# Designing a minibinder for a *Sphingomonas* ATP-binding protein

Target, an ATP-binding protein from *Sphingomonas*: MNKRESNSGPVNCRLKGRNAVLQAVGAARAFGEAQSLTHDNCARLCIVIEELVANLYEHGGLTDEDRVELSMARAPEGTRVTIVDPGHPFDPRSAIPRGERPEGGGGAGLDIVRSWARICDYSATPEGNRLELLLPDRCP

Starting binder: MSKREKIKEMFKILAKAYLANTEDALEEGVALAKEFLEEKSDDKRFKKFLKEFKKYDTPYEKVAEAIKFLGLVLERD

Co-folded model of the target and the binder:
């Protein structure tokens, strides 16, 4: 765990392996606490990050050796999140509905991301993908 | 309180339980969510979700899914 000199500053985390989702959620909770987010906004941040990172492993072709970079920073309207991954391209704005949950999990998670967050940018290259989104603060 | 305000209040309660992430907090969140969903079960969306809610395996999952459901209701209503 690398802390910046300011507890209020941006956070950048490198995630790897089977624990990547748990690491991402823990980082989001720590960020929300450090930034004094309301419980509502902190939970929304954690849930969005959980869905996005889990999706990379479910659909992005990542292995235990691959690394995912997660960055979080405050912005005037809310929290800006950036995720960089070496997986297969998958723009969340163009996700095809998956229908019912065939095996007890799955594709409905991106519905919550699109409902709660604004996808600001998505780019894909042969070396990987970068997703940037803004999660607006909600009033209690 | 209006219906929307009651949903917002339940969302906040569940968010606190989710973030606390202890067995006791999550189990309390589950109990409160179940009671709230049962009170709203004359609404088809809540009745359908209540059936799904009972099927989730863990208190963590139940609370997280309830937060997602209430969040979607707040966005559409």
């Amino acid at each position: 765990m690398n802390k910046r000199e300011s507890n209020s500053g941006p956070v950048n985390c490198r995630l790897k392996g089977r624990n990547a989702v748990l690491q991402a959620v823990g980082a989001a909770r720590a960020f929300g606490e450090a930034q004094s987010l309301t419980h509502d906004n902190c939970a929304r941040l954690c849930i969005v990050i959980e869905e996005l990172v889990a999706n990379l492993y479910e659909h992005g072709g990542l292995t235990d050796e691959d690394r995912v970079e997660l960055s979080m920073a405050r912005a005037p309207e809310g929290t800006r999140v950036t995720i960089v991954d070496p997986g297969h391209p998958f723009d969340p704005r163009s996700a095809i509905p998956r229908g019912e949950r065939p095996e007890g999990g799955g594709g409905a998670g991106l519905d919550i991301v699109r409902s709660w967050a604004r996808i600001c940018d998505y780019s894909a290259t042969p070396e990987g993908n970068r997703l940037e989104l803004l999660l607006p603060d909600r009033c209690p | 309180m209006s219906k929307r305000e009651k949903i917002k209040e339940m969302f906040k309660i569940l968010a606190k339980a989710y973030l606390a992430n202890t067995e006791d907090a999550l189990e309390e969140g589950v109990a409160l969510a179940k009671e709230f969903l049962e009170e709203k079960s004359d609404d088809k969306r809540f009745k359908k979700f209540l059936k799904e809610f009972k099927k989730y395996d863990t208190p963590y999952e139940k609370v997280a899914e309830a937060i997602k459901f209430l969040g979607l209701v707040l966005e559409r209503d």

All structures and outcomes here are computed rather than measured, so experiments might tell a different story.

## Candidate 1: L19F

Is L19F, in the binder's first helix, likely to strengthen binding?

Result: No, it is probably neutral. Leu19 rests against the target's Arg29, His39, Cys42 and Ala43, and its backbone hydrogen-bonds to Arg29. Phe19 stays against the first three but loses Ala43 and the hydrogen bond. The patch seems to accept a larger hydrophobic side chain without rewarding it. The starting binder remains the reference, meaning the best design so far, on which each candidate is built and against which it is compared.

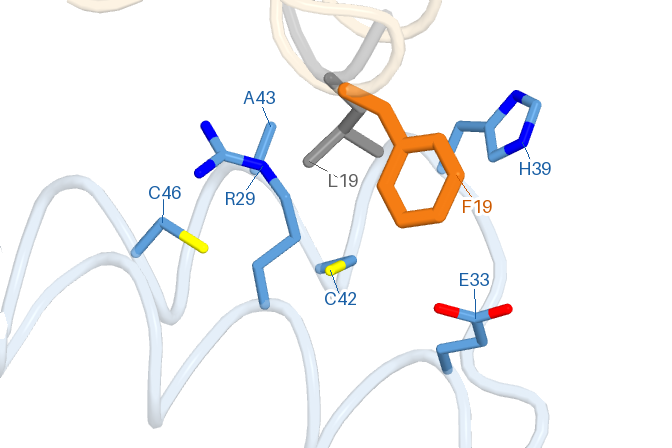
L19F beside target Arg29, His39, Cys42 and Ala43, with the old side chain gray, the new one orange and target residues blue. In every panel, a dashed line is a polar contact in that particular model; the discussion ignores those that don't recur across predictions.

## Candidate 2: Y18W

Would the Y18W variant be expected to bind less well than the reference?

Result: No, comparable binding is expected. In helix 1, Trp18 covers the same nonpolar target residues as Tyr18: Ala43, Cys46 and Ile47. Nearby, the binder's Ala15 loses its contact with target His39. Either aromatic ring appears to suit this surface, and Tyr18 stays.

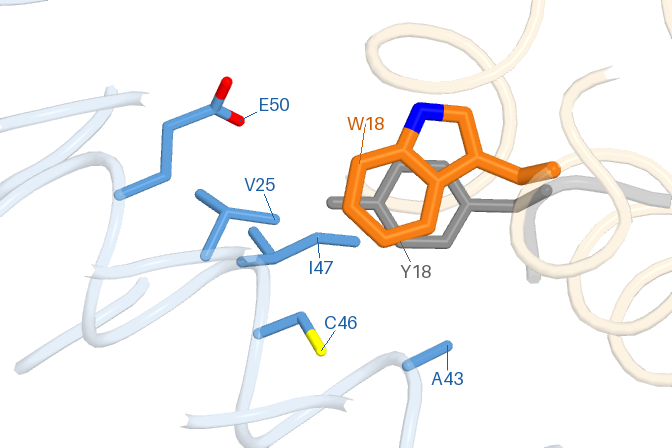
Y18W with target Val25, Ala43, Cys46, Ile47 and Glu50.

## Candidate 3: F11Y and Y60Q

Do F11Y and Y60Q together give a predicted gain in affinity?

Result: No, predicted affinity falls. Phe11, in helix 1, lies against the target's Asp40, Arg44 and Trp116. Tyr11 gains a hydrogen bond to Asp40 but gives up the other two residues. In helix 4, Tyr60 hydrogen-bonds to target Glu50, which the shorter Gln60 only grazes. Either loss could matter, and the pair cannot show which matters more. Neither substitution is kept.

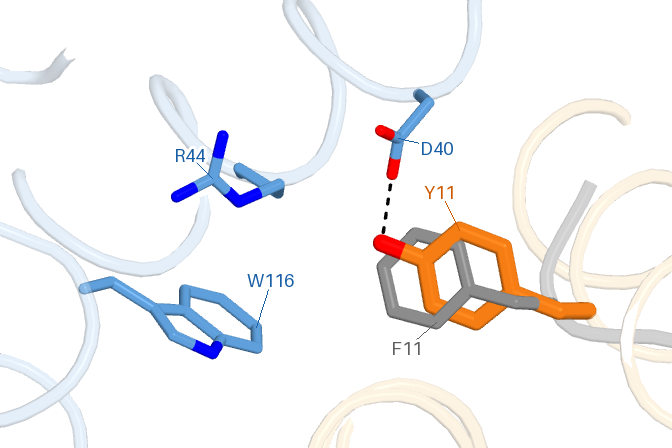
F11Y with target Asp40, Arg44 and Trp116.

## Candidate 4: K8Q

Is K8Q predicted to strengthen or weaken binding?

Result: It is predicted to strengthen it. Neither Lys8 nor Gln8, in helix 1, makes a lasting contact with the target, so the contacts do not explain the gain. Removing a positive charge might act indirectly, but that is conjecture. The K8Q variant becomes the reference.

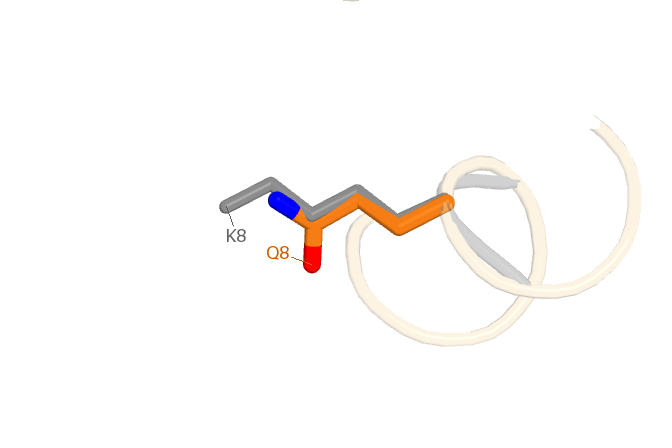
K8Q, with no target residue near enough to be drawn.

## Candidate 5: K68H

Is K68H, in helix 4, likely to strengthen binding?

Result: No, it probably weakens it greatly. Lys68 lies along the target's Ile47 and Ile112 and forms a salt bridge with Glu51. His68 keeps only Ile112, and the binder shifts. Three other binder residues lose interactions: Leu19 with Ala43, Tyr60 with Glu50, and Leu72 with Ile112.

Lysine offers a long hydrocarbon stem for the isoleucines and a charged tip for the glutamate. Histidine, shorter and mostly uncharged, presumably cannot fill both roles. Lys68 stays.

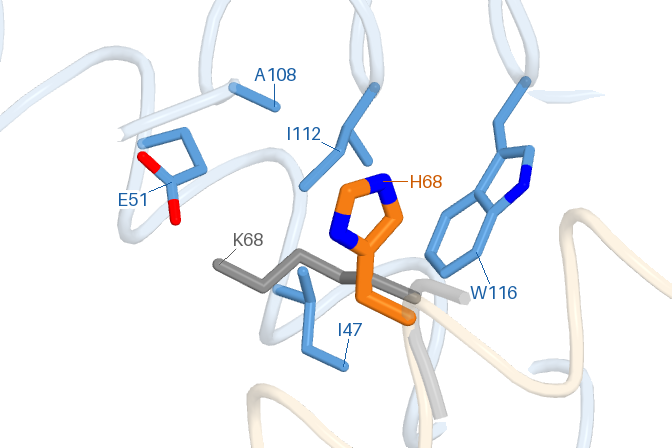
K68H with target Ile47, Glu51, Ile112 and Trp116.

## Candidate 6: E75F

Would weaker binding be predicted for the E75F variant?

Result: No, about the same binding is predicted. Glu75, in helix 4, touches target Trp116 and forms a salt bridge with Arg138. Phe75 gives up the charge pair but lies against both residues, while the binder's Tyr60 gains side-chain contact with target Glu50. Aromatic rings pair well with tryptophan and arginine, which may offset the lost salt bridge. The reference keeps Glu75.

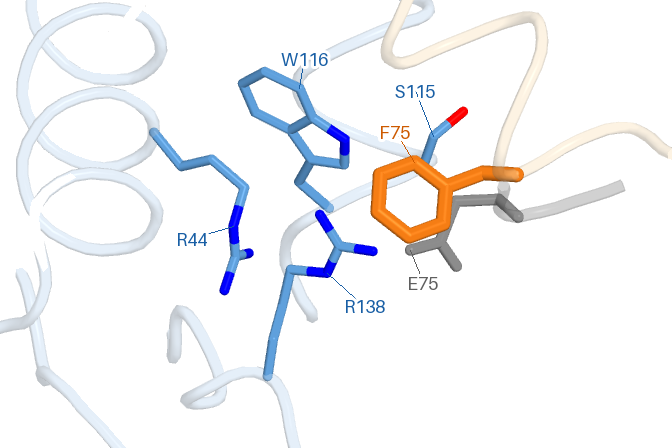
E75F with target Arg44, Ser115, Trp116 and Arg138.

## Candidate 7: L74F

Is L74F predicted to be a gain-of-affinity substitution?

Result: No, it lowers predicted affinity. Position 74 is in helix 4, but neither leucine nor phenylalanine there holds a contact with the target, leaving the decline unexplained. The bulkier ring could disturb the binder's own packing. Leu74 is retained.

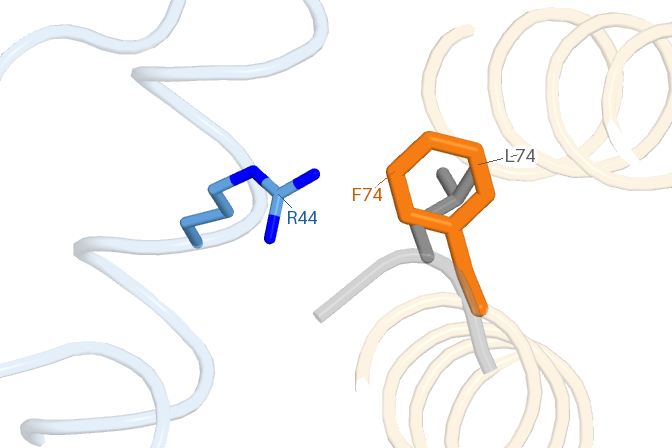
L74F with target Arg44.

## Candidate 8: K68I

Is the K68I variant predicted to bind more strongly or more weakly?

Result: It is predicted to bind far more weakly. Ile68 touches the target's Asp111 and Ile112 but loses Ile47 and the salt bridge to Glu51. The binder moves, and its Tyr18 loses a hydrogen bond to target Glu50 that is present in the current reference. As with histidine, holding on to Ile112 is not enough, which suggests that the site depends on lysine's reach and positive charge. The substitution is dropped.

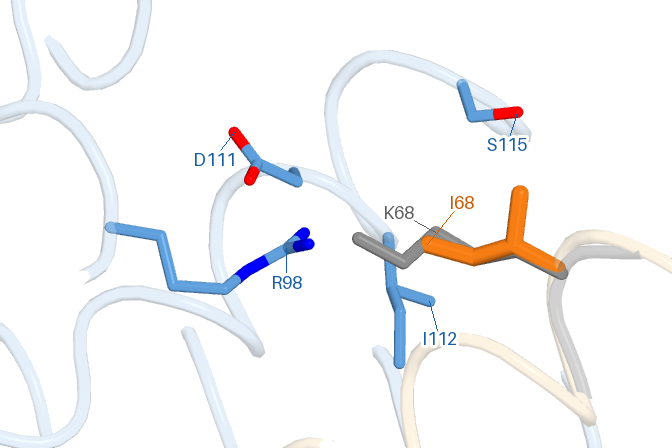
K68I, with the old binder superimposed on the new pose, beside target Arg98, Asp111, Ile112 and Ser115.

## Candidate 9: Y60K

Is Y60K likely to improve binding?

Result: No, it probably weakens it. Tyr60's hydrogen bond to target Glu50 disappears, Lys60 only brushes Glu51, and the binder adopts a different pose. A positive charge might seem a natural partner for these glutamates, yet no salt bridge forms. Tyrosine's rigid ring may position a hydrogen-bond donor better than a flexible chain does, a reading that also fits Gln60 in candidate 3. Tyr60 stays.

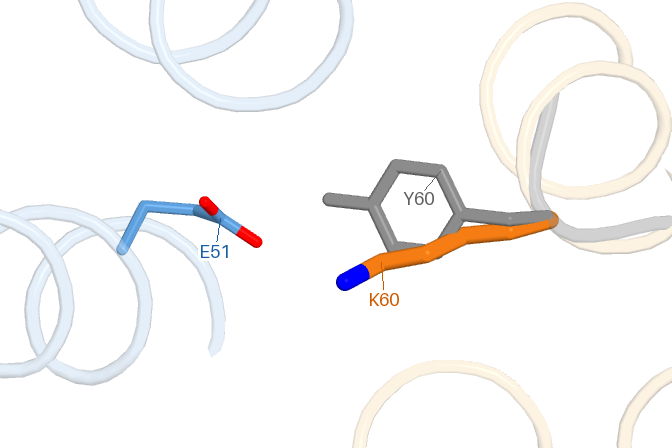
Y60K, with the old binder superimposed on the new pose, beside target Glu51.

## Candidate 10: A15E and Y18T

Would a variant carrying A15E and Y18T be expected to bind less well than the reference?

Result: Yes, much weaker binding is expected. The variant cannot be placed reliably on the target, so its contacts are unknown. In the reference, Ala15 sits lightly against the target's His39, Asp40 and Ala43, while Tyr18 covers Ala43, Cys46 and Ile47 and hydrogen-bonds to Glu50. Glu15 could crowd its site and repel Asp40, and Thr18 is probably too small to replace the ring. Their effects cannot be separated, and both are discarded.

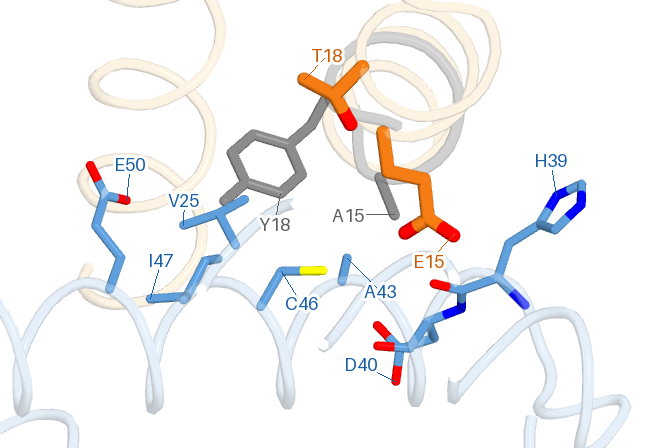
Y18T and A15E with target His39, Asp40, Ala43, Cys46, Ile47 and Glu50.

## Candidate 11: Y18E

Does Y18E bring a predicted gain in affinity?

Result: No, predicted affinity drops sharply. Again no dependable binding arrangement emerges, and this time position 18 alone has changed. Glutamate would put a negative charge on the target's nonpolar Ala43, Cys46 and Ile47, next to the like-charged Glu50. Since tryptophan is tolerated here, a large aromatic surface is probably what the site needs. Tyr18 is retained.

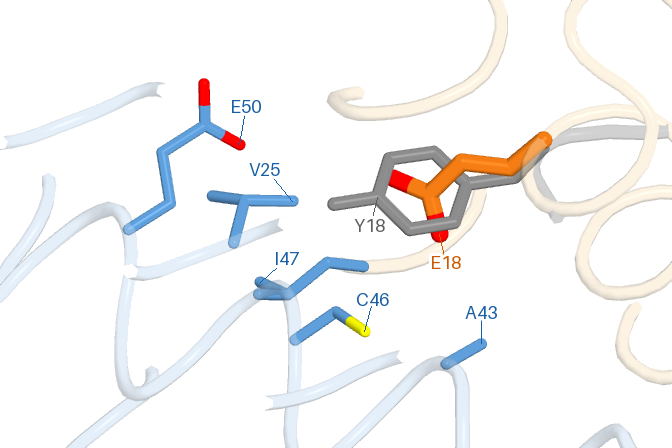
Y18E, with the variant overlaid on the earlier design's pose, beside target Ala43, Cys46, Ile47 and Glu50.

## Candidate 12: L19E

Is L19E predicted to strengthen or weaken binding?

Result: It is predicted to weaken it. In the current reference, Leu19 contacts the target's His39, Cys42 and Ala43. Glu19 keeps the first two and adds a hydrogen bond to His39, but loses Ala43. Phe19 also loses Ala43 with no apparent penalty, so the likelier cost is placing a charge against a partly nonpolar patch. Leu19 stays.

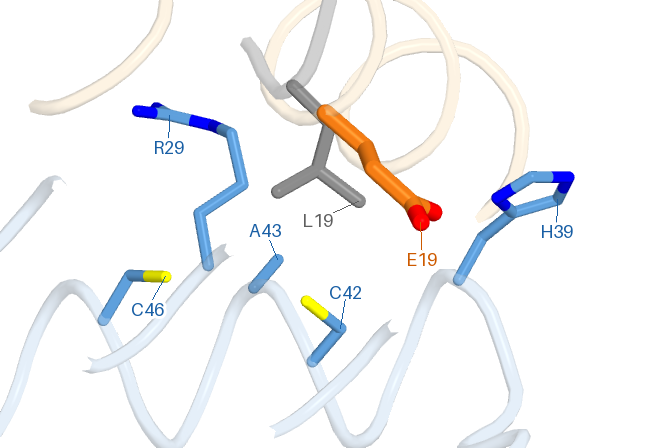
L19E with target Arg29, His39, Cys42, Ala43 and Cys46.

## Candidate 13: E35D and E52K

Are E35D and E52K together likely to strengthen binding?

Result: Yes, likely. Position 35, in helix 2, has no persistent target contact as either glutamate or aspartate. In helix 3, Glu52 has none either, but Lys52 hydrogen-bonds to the backbone of target Gly104, in a glycine-rich stretch. Lysine can donate a hydrogen bond to a backbone carbonyl, which a charged glutamate cannot. That is a plausible contribution, although neither substitution is tested alone. Both join K8Q in the new reference.

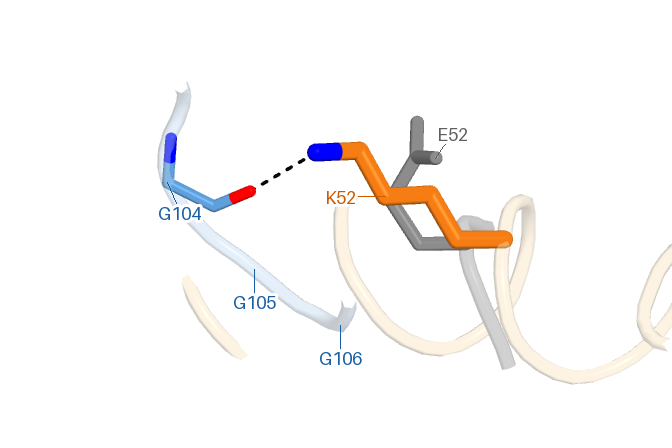
E52K with target Gly104, Gly105 and Gly106.

## Candidate 14: Y18E

Would Y18E, made in this updated reference, be expected to reduce binding?

Result: Yes, far weaker binding is predicted. Tyr18 still covers the target's Ala43, Cys46 and Ile47 and bonds to Glu50 in the reference, and with Glu18 the binder again has no reliable placement. The changes at positions 35 and 52 apparently cannot make up for exchanging this ring for an acid. The reference is unchanged.

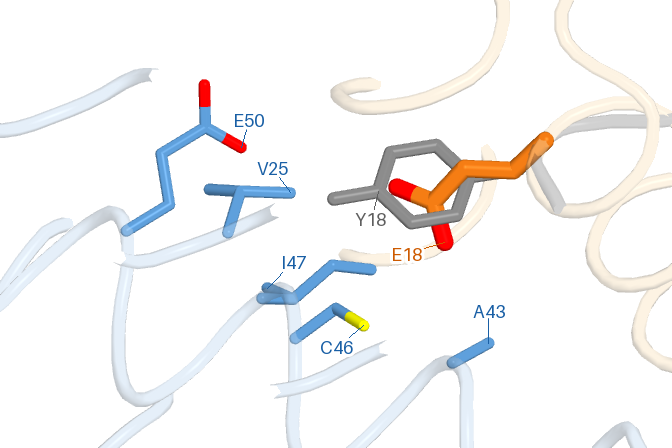
Y18E, overlaid on the earlier design's pose, with target Val25, Ala43, Cys46, Ile47 and Glu50.

## Candidate 15: A17K

Is A17K expected to be a gain-of-affinity substitution?

Result: No, predicted affinity is essentially unchanged. Although it neighbors Tyr18 in helix 1, position 17 does not steadily engage the target as alanine or lysine. Adjacent residues in a helix point in different directions, which probably explains how a tolerant position can sit beside a sensitive one. Ala17 stays.

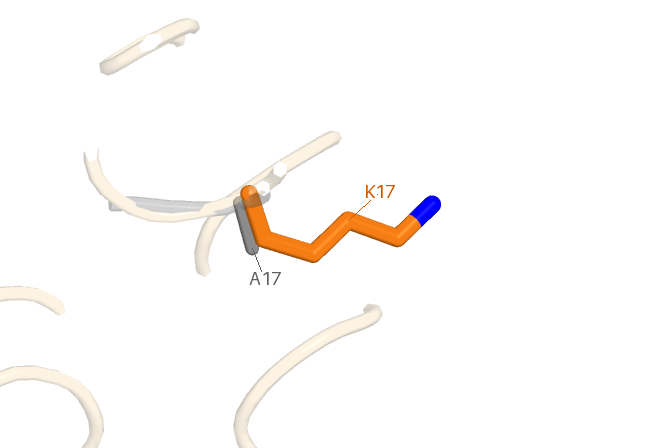
A17K, with no target residue within drawing range.

## Candidate 16: A64F

Is the A64F variant predicted to strengthen or weaken binding?

Result: It is predicted to strengthen it. Ala64, in helix 4, only just reaches target Ile47, whereas Phe64 lies against Ile47, Glu50 and Glu51. The ring appears to fill unused space, covering the isoleucine and probably the hydrocarbon parts of both glutamates.

Elsewhere, the binder's Tyr18 gains a hydrogen bond to the backbone of target Cys46, Lys68 adds packing against Glu51, and Leu72 reaches Asp111. This suggests a closer fit for both helices. The variant becomes the reference.

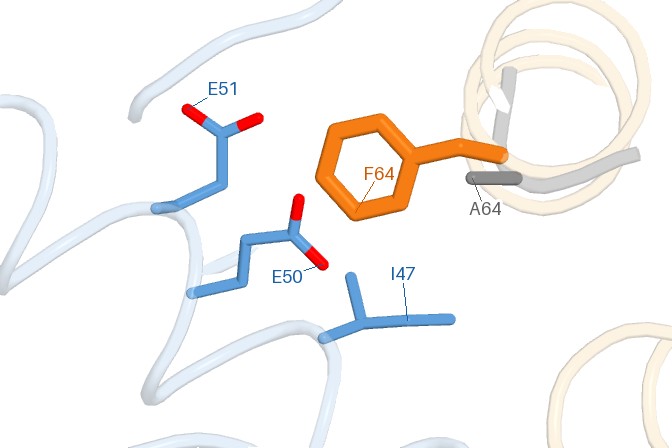
A64F with target Ile47, Glu50 and Glu51.

## The final design

Candidate 16 is the best overall, carrying K8Q, E35D, E52K and A64F. It is predicted to bind far better than the starting binder, and its interface is modelled with confidence. Of the four new residues, only Phe64 is among its steady target contacts; the Lys52 bond to target Gly104 does not persist.

Final binder: MSKREKIQEMFKILAKAYLANTEDALEEGVALAKDFLEEKSDDKRFKKFLKKFKKYDTPYEKVFEAIKFLGLVLERD

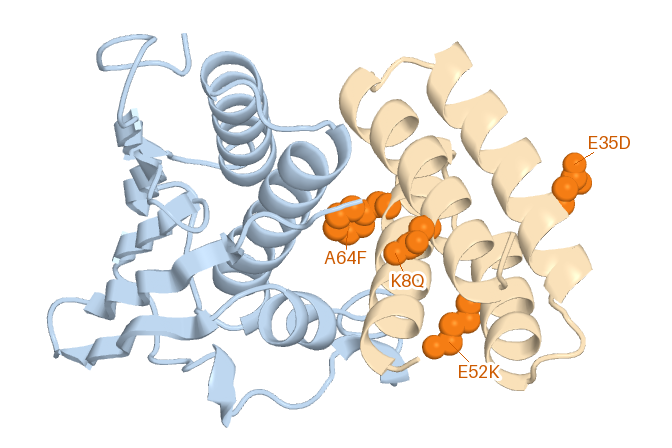
The whole final complex, with the target pale blue, the binder pale orange and side chains that differ from the start shown as orange spheres.

## What this target wants from a binder

The predictions favor two binder helices, 1 and 4, meeting around the target's Ile47 and its neighbors Glu50 and Glu51.

On helix 1, they favor an aromatic residue at position 18, tyrosine or tryptophan, over target Ala43, Cys46 and Ile47. Position 19 suits a hydrophobic residue, leucine or phenylalanine, against His39 and Cys42. Phe11 covers target Asp40, Arg44 and Trp116, though it is never varied alone.

On helix 4, they favor tyrosine at 60 to bond with target Glu50, phenylalanine at 64 to cover Ile47 and both glutamates, and lysine at 68 to span Ile47 and Ile112 while pairing with Glu51. Position 75 accepts glutamate or phenylalanine beside Trp116 and Arg138. The binder's Lys16, Ile67, Leu72 and Arg76 also make contact, but their preferences are untested.

The predictions disfavor glutamate at 18 or 19, histidine or isoleucine at 68, lysine at 60 and phenylalanine at 74, along with the pairs F11Y with Y60Q and A15E with Y18T. Away from the interface, they favor glutamine at 8 and the pairing of Asp35 with Lys52, for reasons the final contacts leave open.